# A helical minibinder against a spider TD and POZ domain protein

The starting design was a 68-residue minibinder modelled with its second and third helices against TD and POZ domain-containing protein 5 from Trichonephila clavata, possibly represented here by a single domain. Every structure and binding outcome below was predicted by computation, not measured.

Target sequence: MGGLPPDEAFSLREDIGSLCCRDVLSDMKLRTNTATIPVHTQILGARSSVFRAMFANDMKEKTQGCVDVTDLDDDTVRRMLLFMYSDKLEDLQWESASQLYAASDKYDIASLRSKCSAILQAKLSPTNACQILSLADAHHDKALKKTIQKHIVKQGETIFSSEEWKLFMKANIHLAAETMHLKWNKD

Starting binder: MSEEELDRRYDEYYRRPEDYSKEETIRLVMDVLEYYQRKLARGEAPSPRMAETMRRNVAILDEILEEM

Modelled complex:
Amino acid sequence: MGGLPPDEAFSLREDIGSLCCRDVLSDMKLRTNTATIPVHTQILGARSSVFRAMFANDMKEKTQGCVDVTDLDDDTVRRMLLFMYSDKLEDLQWESASQLYAASDKYDIASLRSKCSAILQAKLSPTNACQILSLADAHHDKALKKTIQKHIVKQGETIFSSEEWKLFMKANIHLAAETMHLKWNKD
Amino acid sequence: MSEEELDRRYDEYYRRPEDYSKEETIRLVMDVLEYYQRKLARGEAPSPRMAETMRRNVAILDEILEEM
Repeated sequence: MGGLPPDEAFSLREDIGSLCCRDVLSDMKLRTNTATIPVHTQILGARSSVFRAMFANDMKEKTQGCVDVTDLDDDTVRRMLLFMYSDKLEDLQWESASQLYAASDKYDIASLRSKCSAILQAKLSPTNACQILSLADAHHDKALKKTIQKHIVKQGETIFSSEEWKLFMKANIHLAAETMHLKWNKD
Repeated sequence: MSEEELDRRYDEYYRRPEDYSKEETIRLVMDVLEYYQRKLARGEAPSPRMAETMRRNVAILDEILEEM
């Protein structure tokens, strides 16, 4: 492998990646709210236990040749597919990383979830901390949750005086109470 | 709302929690959280008594969520 030509023209990664979103040899479609995308069930099943189980059973999707993913926007589906076919993930803003994080958890793509978690941690700020904390809690991500809570506690006055925090208290009373308690919990 | 009034309301709740609806319980907890939020926003520590009340509030919320 080390002697292959530049540009990786012969790499398995590049060859499989070239099939992404193309009808060549496709055997399934994903339907978003704006598009129908041709996909390859063996690739999806190799990368996702959820898709593998879906395609292995005599399910409505297999019979219809189509899977509805209308709960995900087109950009999120496209980024998920790019990763599944090529292991590539473009740099993301935290909003897109949050949506992709949720998608990766839904479809059990562990390596994608880990990369999205790292992006969310790197982009963490006082203005997005509450939303990312809610995301981590909803997906039972204890490590990410702990990291976000430490950040909030360290920010102190900045985040607790913010309008985002006041809205968070009303929307997520238990999580807000738990986090504020950490600031002064000496036990 | 004053710390003394919050302490009194919490003590009343603890004596007879069955007399409180879920909504009333959440309102009590929210009033305590708003007191804490004001203290934290000013960089101030709550009193030891109110810190204990906050700890009990997390337990109250745990019970409410388990019923859901």

Helix 2 laid Met30, Leu33 and Leu40 along a hydrophobic strip of the target that included Met169, Ile173, Met180 and Trp184. Helix 3 ran alongside, over the target's His174, Ala177 and His181. Residues numbered 157 or higher belong to the target, and lower numbers to the binder. Each mutant was built on and compared with the template, meaning the best design so far.

## The helix 2 face

M30E replaced a methionine resting on Met169, Lys170 and Ile173. The mutant scored below the template. The binder took a different pose, with Glu30 making no lasting contact. A carboxylate was probably a poor cover for this largely nonpolar patch, despite the nearby lysine.

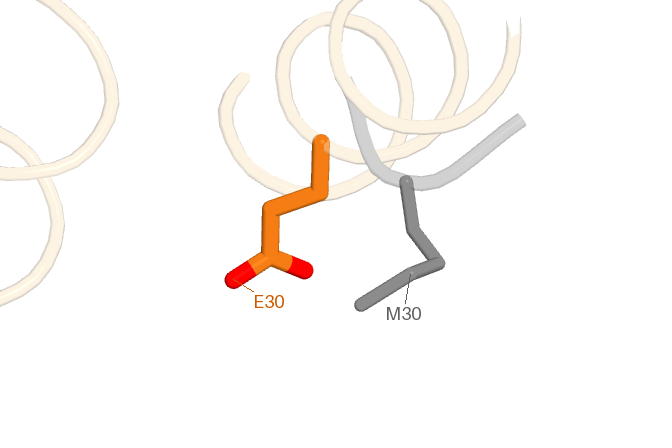
M30E with the earlier binder overlaid on the new pose, the old side chain gray and the new orange; target residues, blue in close-ups, are too distant to appear. Dashes in these pictures mark polar contacts in a single prediction; the text counts only contacts that most of the models share.

L33F/L65Y put aromatic rings in place of Leu33, which sat against Ile173, Ala177 and Met180, and Leu65, a loop residue touching His174. This was a large predicted loss. No reliable pose emerged. Either ring may have been too bulky, but their effects could not be separated.

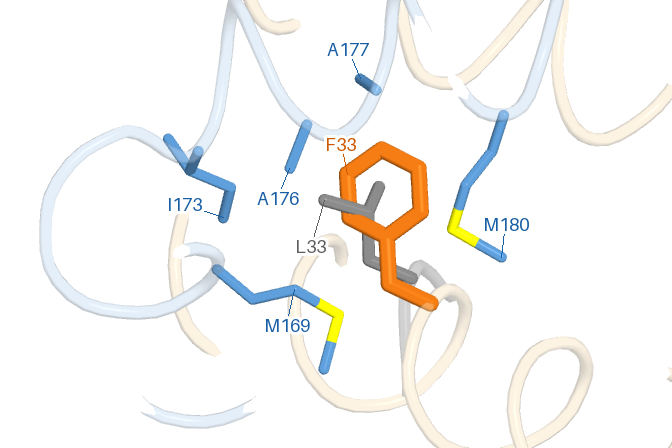
L33F with target residues Met169, Ile173, Ala176, Ala177 and Met180.

L40Y changed the helix 2 leucine nestled among Phe160, Met180, Lys183 and Trp184. The calculation disfavored it and could not place the binder with confidence. A rigid ring with a polar tip probably fitted this pocket poorly.

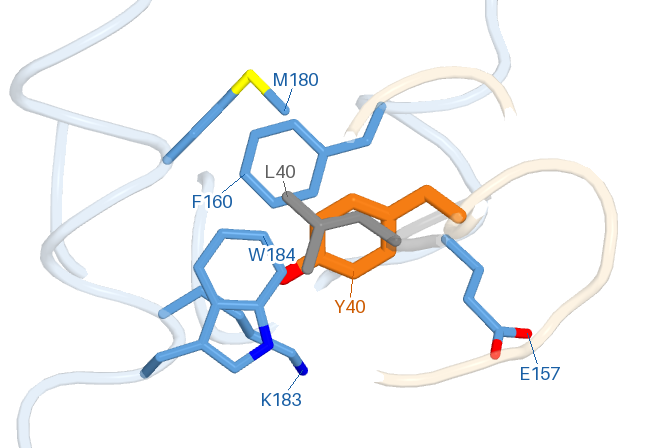
L40Y with the target's Glu157, Phe160, Met180, Lys183 and Trp184.

## Around Trp184 and the interface edges

Y36F/A51K altered Tyr36 in helix 2, which had no steady target contact, and Ala51 in helix 3, which grazed His181. The mutant was more likely to bind, by the model, and became the template. Both new side chains lay against Trp184, suggesting that covering its large indole ring helped. Lysine can do this with the hydrocarbon part of its chain.

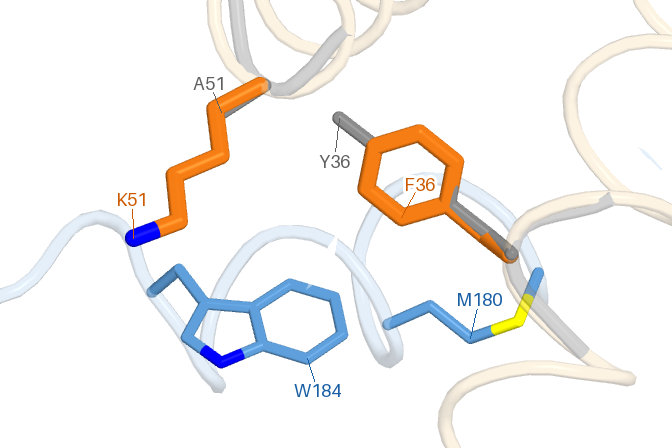
Y36F/A51K beside the target's Met180 and Trp184.

R42E/P46D introduced acids at Arg42, in faint contact with Glu157, and at Pro46, a loop residue leaning on Trp184. The pair was predicted to be severely damaging. No dependable pose remained. Glu42 may have repelled Glu157, while Asp46 may have cost the loop both its rigidity and a nonpolar contact.

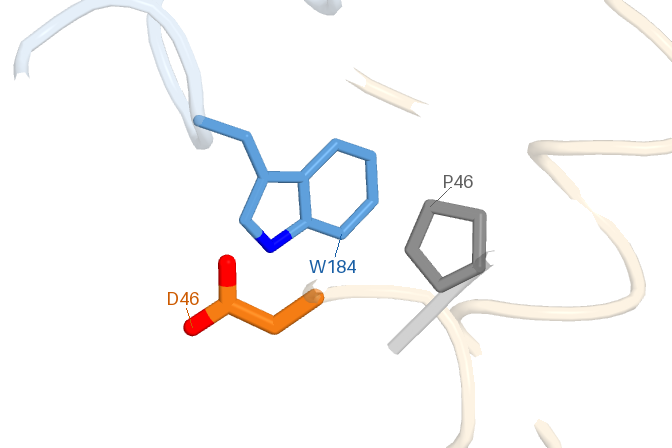
P46D, overlaid on the earlier design's pose, with the target's Trp184.

I26V/L65M changed Ile26, at the fringe of Ile173 in helix 2, and Leu65, against His174. It scored level with the template and was not kept. Val26 still skimmed Ile173, Met65 only brushed His174, and Met30 let go of Lys170. These peripheral contacts apparently mattered little.

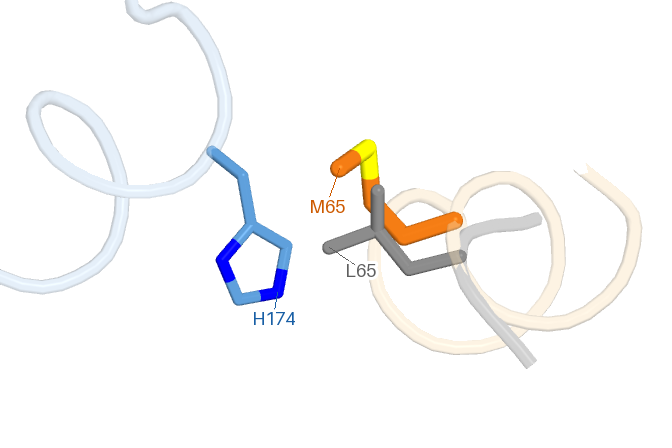
L65M next to the target's His174.

F36Y restored the hydroxyl to the ring lying on Trp184. The change was predicted to be tolerated, with no gain, so Phe36 stayed. Tyrosine made the same contact, which suggests that A51K had supplied most of the earlier improvement.

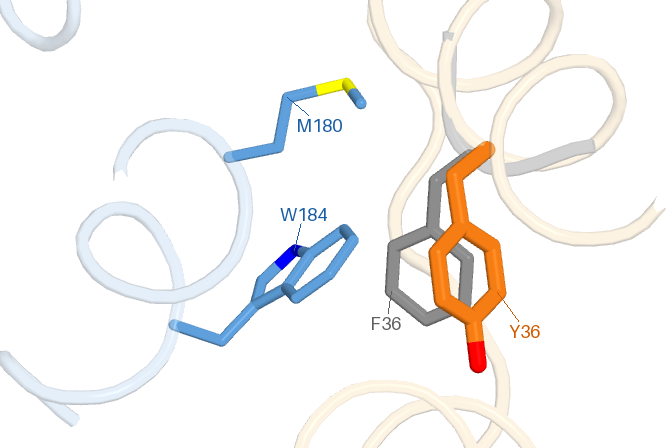
F36Y with the target's Met180 and Trp184.

M50N replaced a helix 3 methionine that had no persistent contact with the target. The calculation favored this mutant, and it became the template. Asn50 settled against Trp184, as did the binder's Lys39. The shorter side chain may have let the two helices close around the indole.

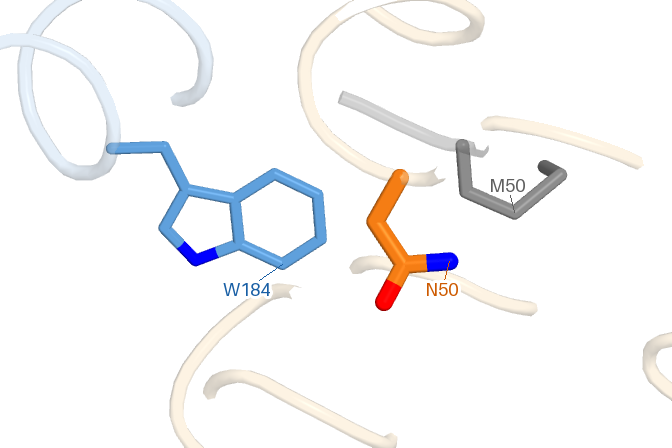
M50N beside the target's Trp184.

## The Met180 region and the Ile173 patch

L40M/M54N changed Leu40, in the pocket of Phe160, Met180, Lys183 and Trp184, along with Met54, which lay across Ala177, Met180 and His181. The result was a predicted gain, and both changes were carried forward. Met40 kept all the pocket contacts, Asn54 hydrogen-bonded to the backbone of Met180, and the Lys51 backbone bonded to Asn185. Meanwhile, Met30 lost Lys170, and Gly43 lost its backbone hydrogen bond to Glu157. Methionine's flexibility or the new bonds could explain the gain, but neither change was tested alone.

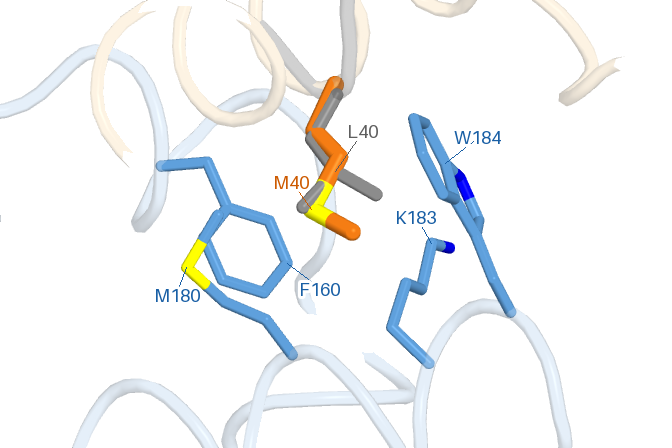
L40M among target residues Phe160, Met180, Lys183 and Trp184.

M30Q/N54Q placed glutamines at Met30, then touching Met169 and Ile173, and at Asn54, the partner of the Met180 backbone. By the model, the mutant was about as likely to bind as the template, which was retained. Gln30 held only Ile173. Gln54 bonded to the Ala177 backbone and rested on Met180 and His181, while Lys51 traded its Asn185 bond for contact with Trp184. These exchanges seemed to balance, and a neutral amide at position 30 appeared more acceptable than the earlier acid.

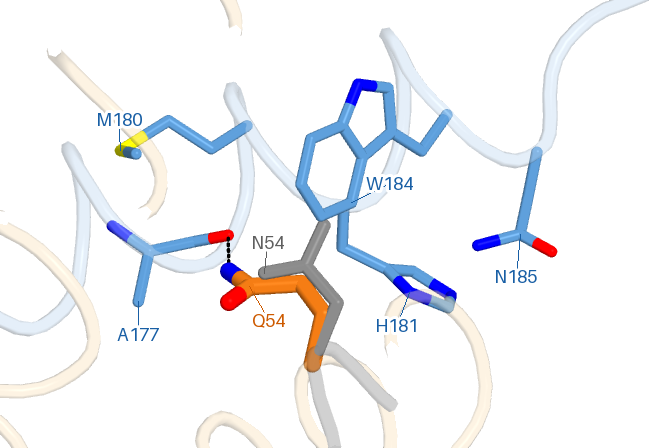
N54Q with the target's Ala177, Met180, His181, Trp184 and Asn185.

M30Q/R56L again replaced the methionine on Met169 and Ile173, this time together with Arg56, a helix 3 residue without a steady target contact. It scored far below the template. The pose shifted, neither new residue held the target, Gln37 lost Lys166, and Lys51 lost its bond to Asn185. Since Gln30 had been tolerated in the previous mutant, suspicion fell on R56L or the combination, though Arg56's contacts offered no explanation.

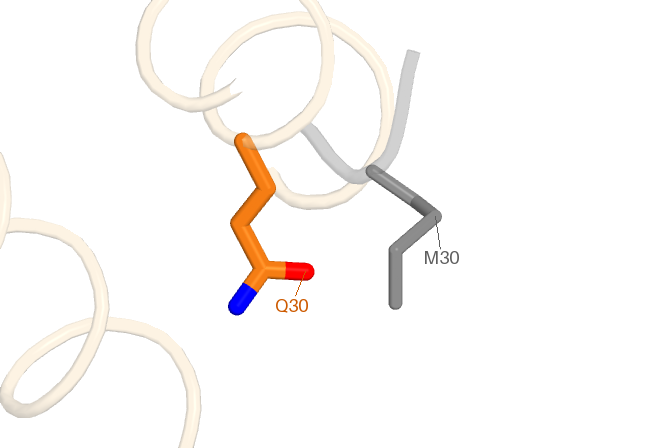
M30Q with the earlier binder overlaid on the new pose and no target residue near enough to draw.

M40Q/P46Q changed the methionine in the Phe160 pocket and the loop proline, both of which touched Trp184. The calculation strongly disfavored the pair. The binder lay in another pose, with neither glutamine engaged. Swapping nonpolar side chains for amides probably weakened the packing around Trp184, although the share of each was unclear.

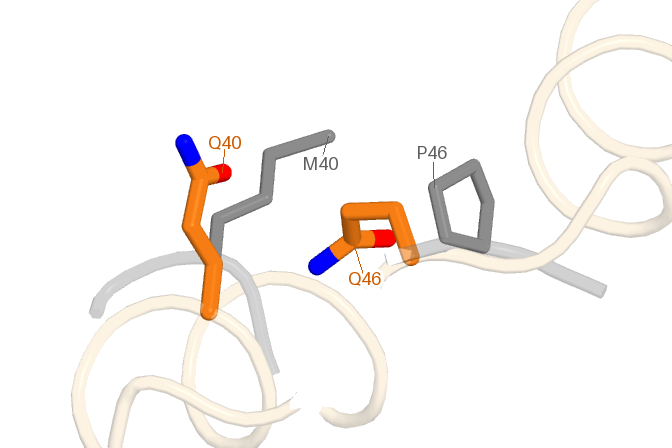
M40Q/P46Q with the earlier binder overlaid on the new pose, too far from target residues for any to be shown.

F36V/E67S shrank Phe36, on Trp184, and Glu67, a tail residue with no lasting target contact. This was a predicted loss. Val36 touched both Met180 and Trp184, Ser67 stayed free, and Val58 lost Glu178. Valine offers less surface than either ring and suits helices less well, a plausible cause, though E67S may have contributed.

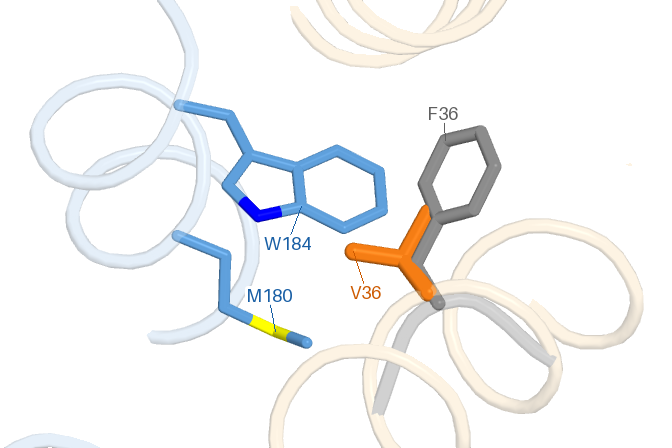
F36V beside the target's Met180 and Trp184.

L33F/D62S changed Leu33, over Ile173, Ala177 and Met180, and Asp62, which hydrogen-bonded to His174 near the like-charged Glu178. The mutant was much less likely to bind, by the model. Phe33 kept the same neighbors and Ser62 kept the hydrogen bond, but Val29 lost Ile173, Met30 lost Met169, and Lys51 lost its Asn185 bond. As both mutants carrying Phe33 fared badly, the ring may have propped helix 2 away from the target.

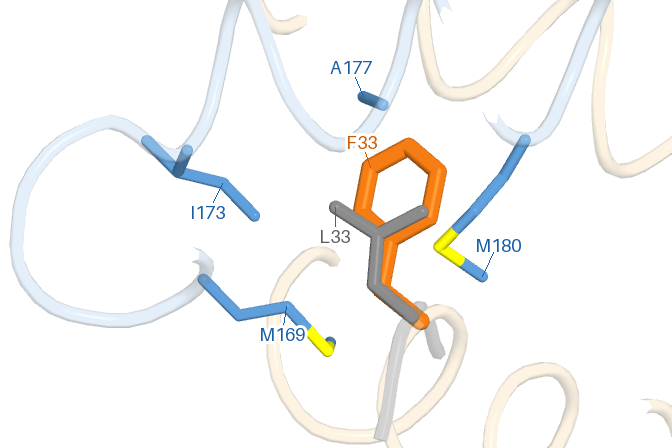
L33F with the target's Met169, Ile173, Ala177 and Met180.

V29I/L33I put isoleucines at Val29, which touched Ile173, and at Leu33, which spanned Ile173, Ala177 and Met180. It was predicted to be highly damaging. Ile33 retained those partners, but Ile29 disengaged, and Met30, Gln37 and Lys39 lost Met169, Lys166 and Trp184, respectively. Lys51 gained packing on Trp184 and Asp62 on His174, without making up the difference. Extra bulk at 29 or altered branching at 33 probably unseated helix 2.

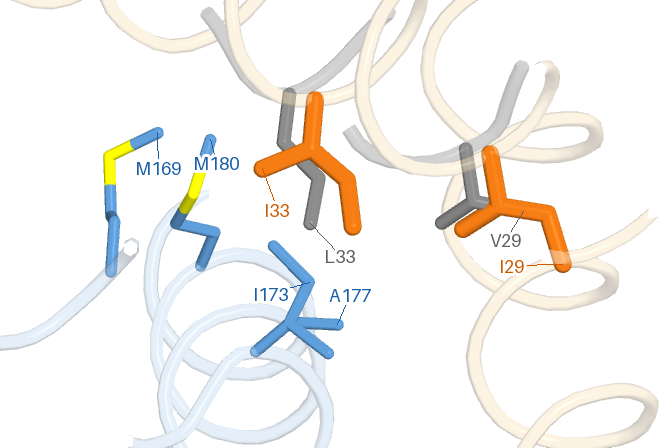
L33I and V29I with the target's Met169, Ile173, Ala177 and Met180.

N54Q, on its own, lengthened the amide bonded to the Met180 backbone. It scored about the same as the template, so Asn54 stayed. Gln54 again bonded to the Ala177 backbone and packed against Met180 and His181, while Lys51 lost its Asn185 bond. Either amide could apparently find a backbone partner here.

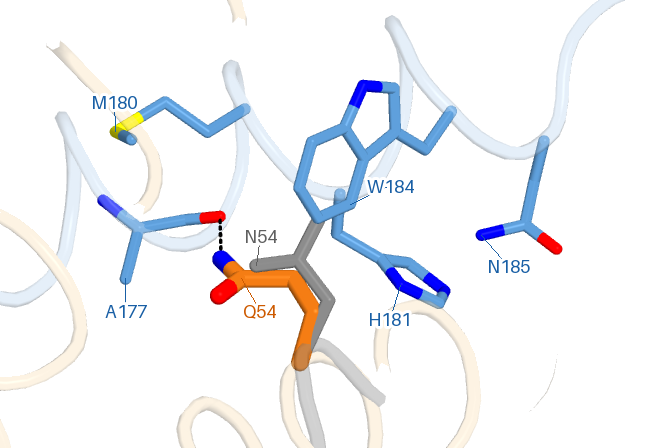
N54Q among target residues Ala177, Met180, His181, Trp184 and Asn185.

## What the target wants

The best design was the template produced by L40M/M54N, carrying Y36F/L40M/M50N/A51K/M54N in all. It scored far above the starting design and had a confidently predicted interface.

Final binder: MSEEELDRRYDEYYRRPEDYSKEETIRLVMDVLEYFQRKMARGEAPSPRNKETNRRNVAILDEILEEM

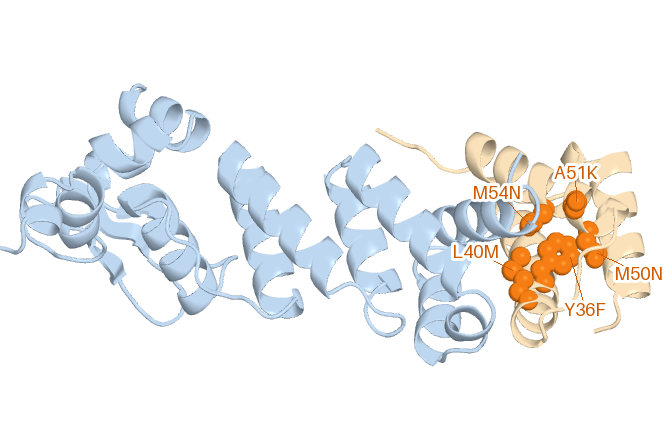
The final complex, with the target pale blue, the binder pale orange and side chains differing from the start as orange spheres.

The predictions favored a closely fitted aliphatic face on helix 2: Val29, Met30 and Leu33 around Ile173, and methionine or leucine at 40 in the pocket by Phe160. They also favored surrounding Trp184 with an aromatic ring at 36, Lys39, Pro46 and Asn50, with Lys51 close by. An amide at 54, either asparagine or glutamine, suited the target's backbone. Gln37 and Asp62 supplied hydrogen bonds to the Phe160 backbone and His174, though their value was never isolated. Positions 26 and 65 accepted conservative changes.

The calculations argued against glutamate at 30 and tyrosine at 40. On evidence from paired changes only, they also discouraged reshaping Leu33, shrinking the ring at 36, replacing Arg56 with leucine, and putting polar side chains at 40 or 46.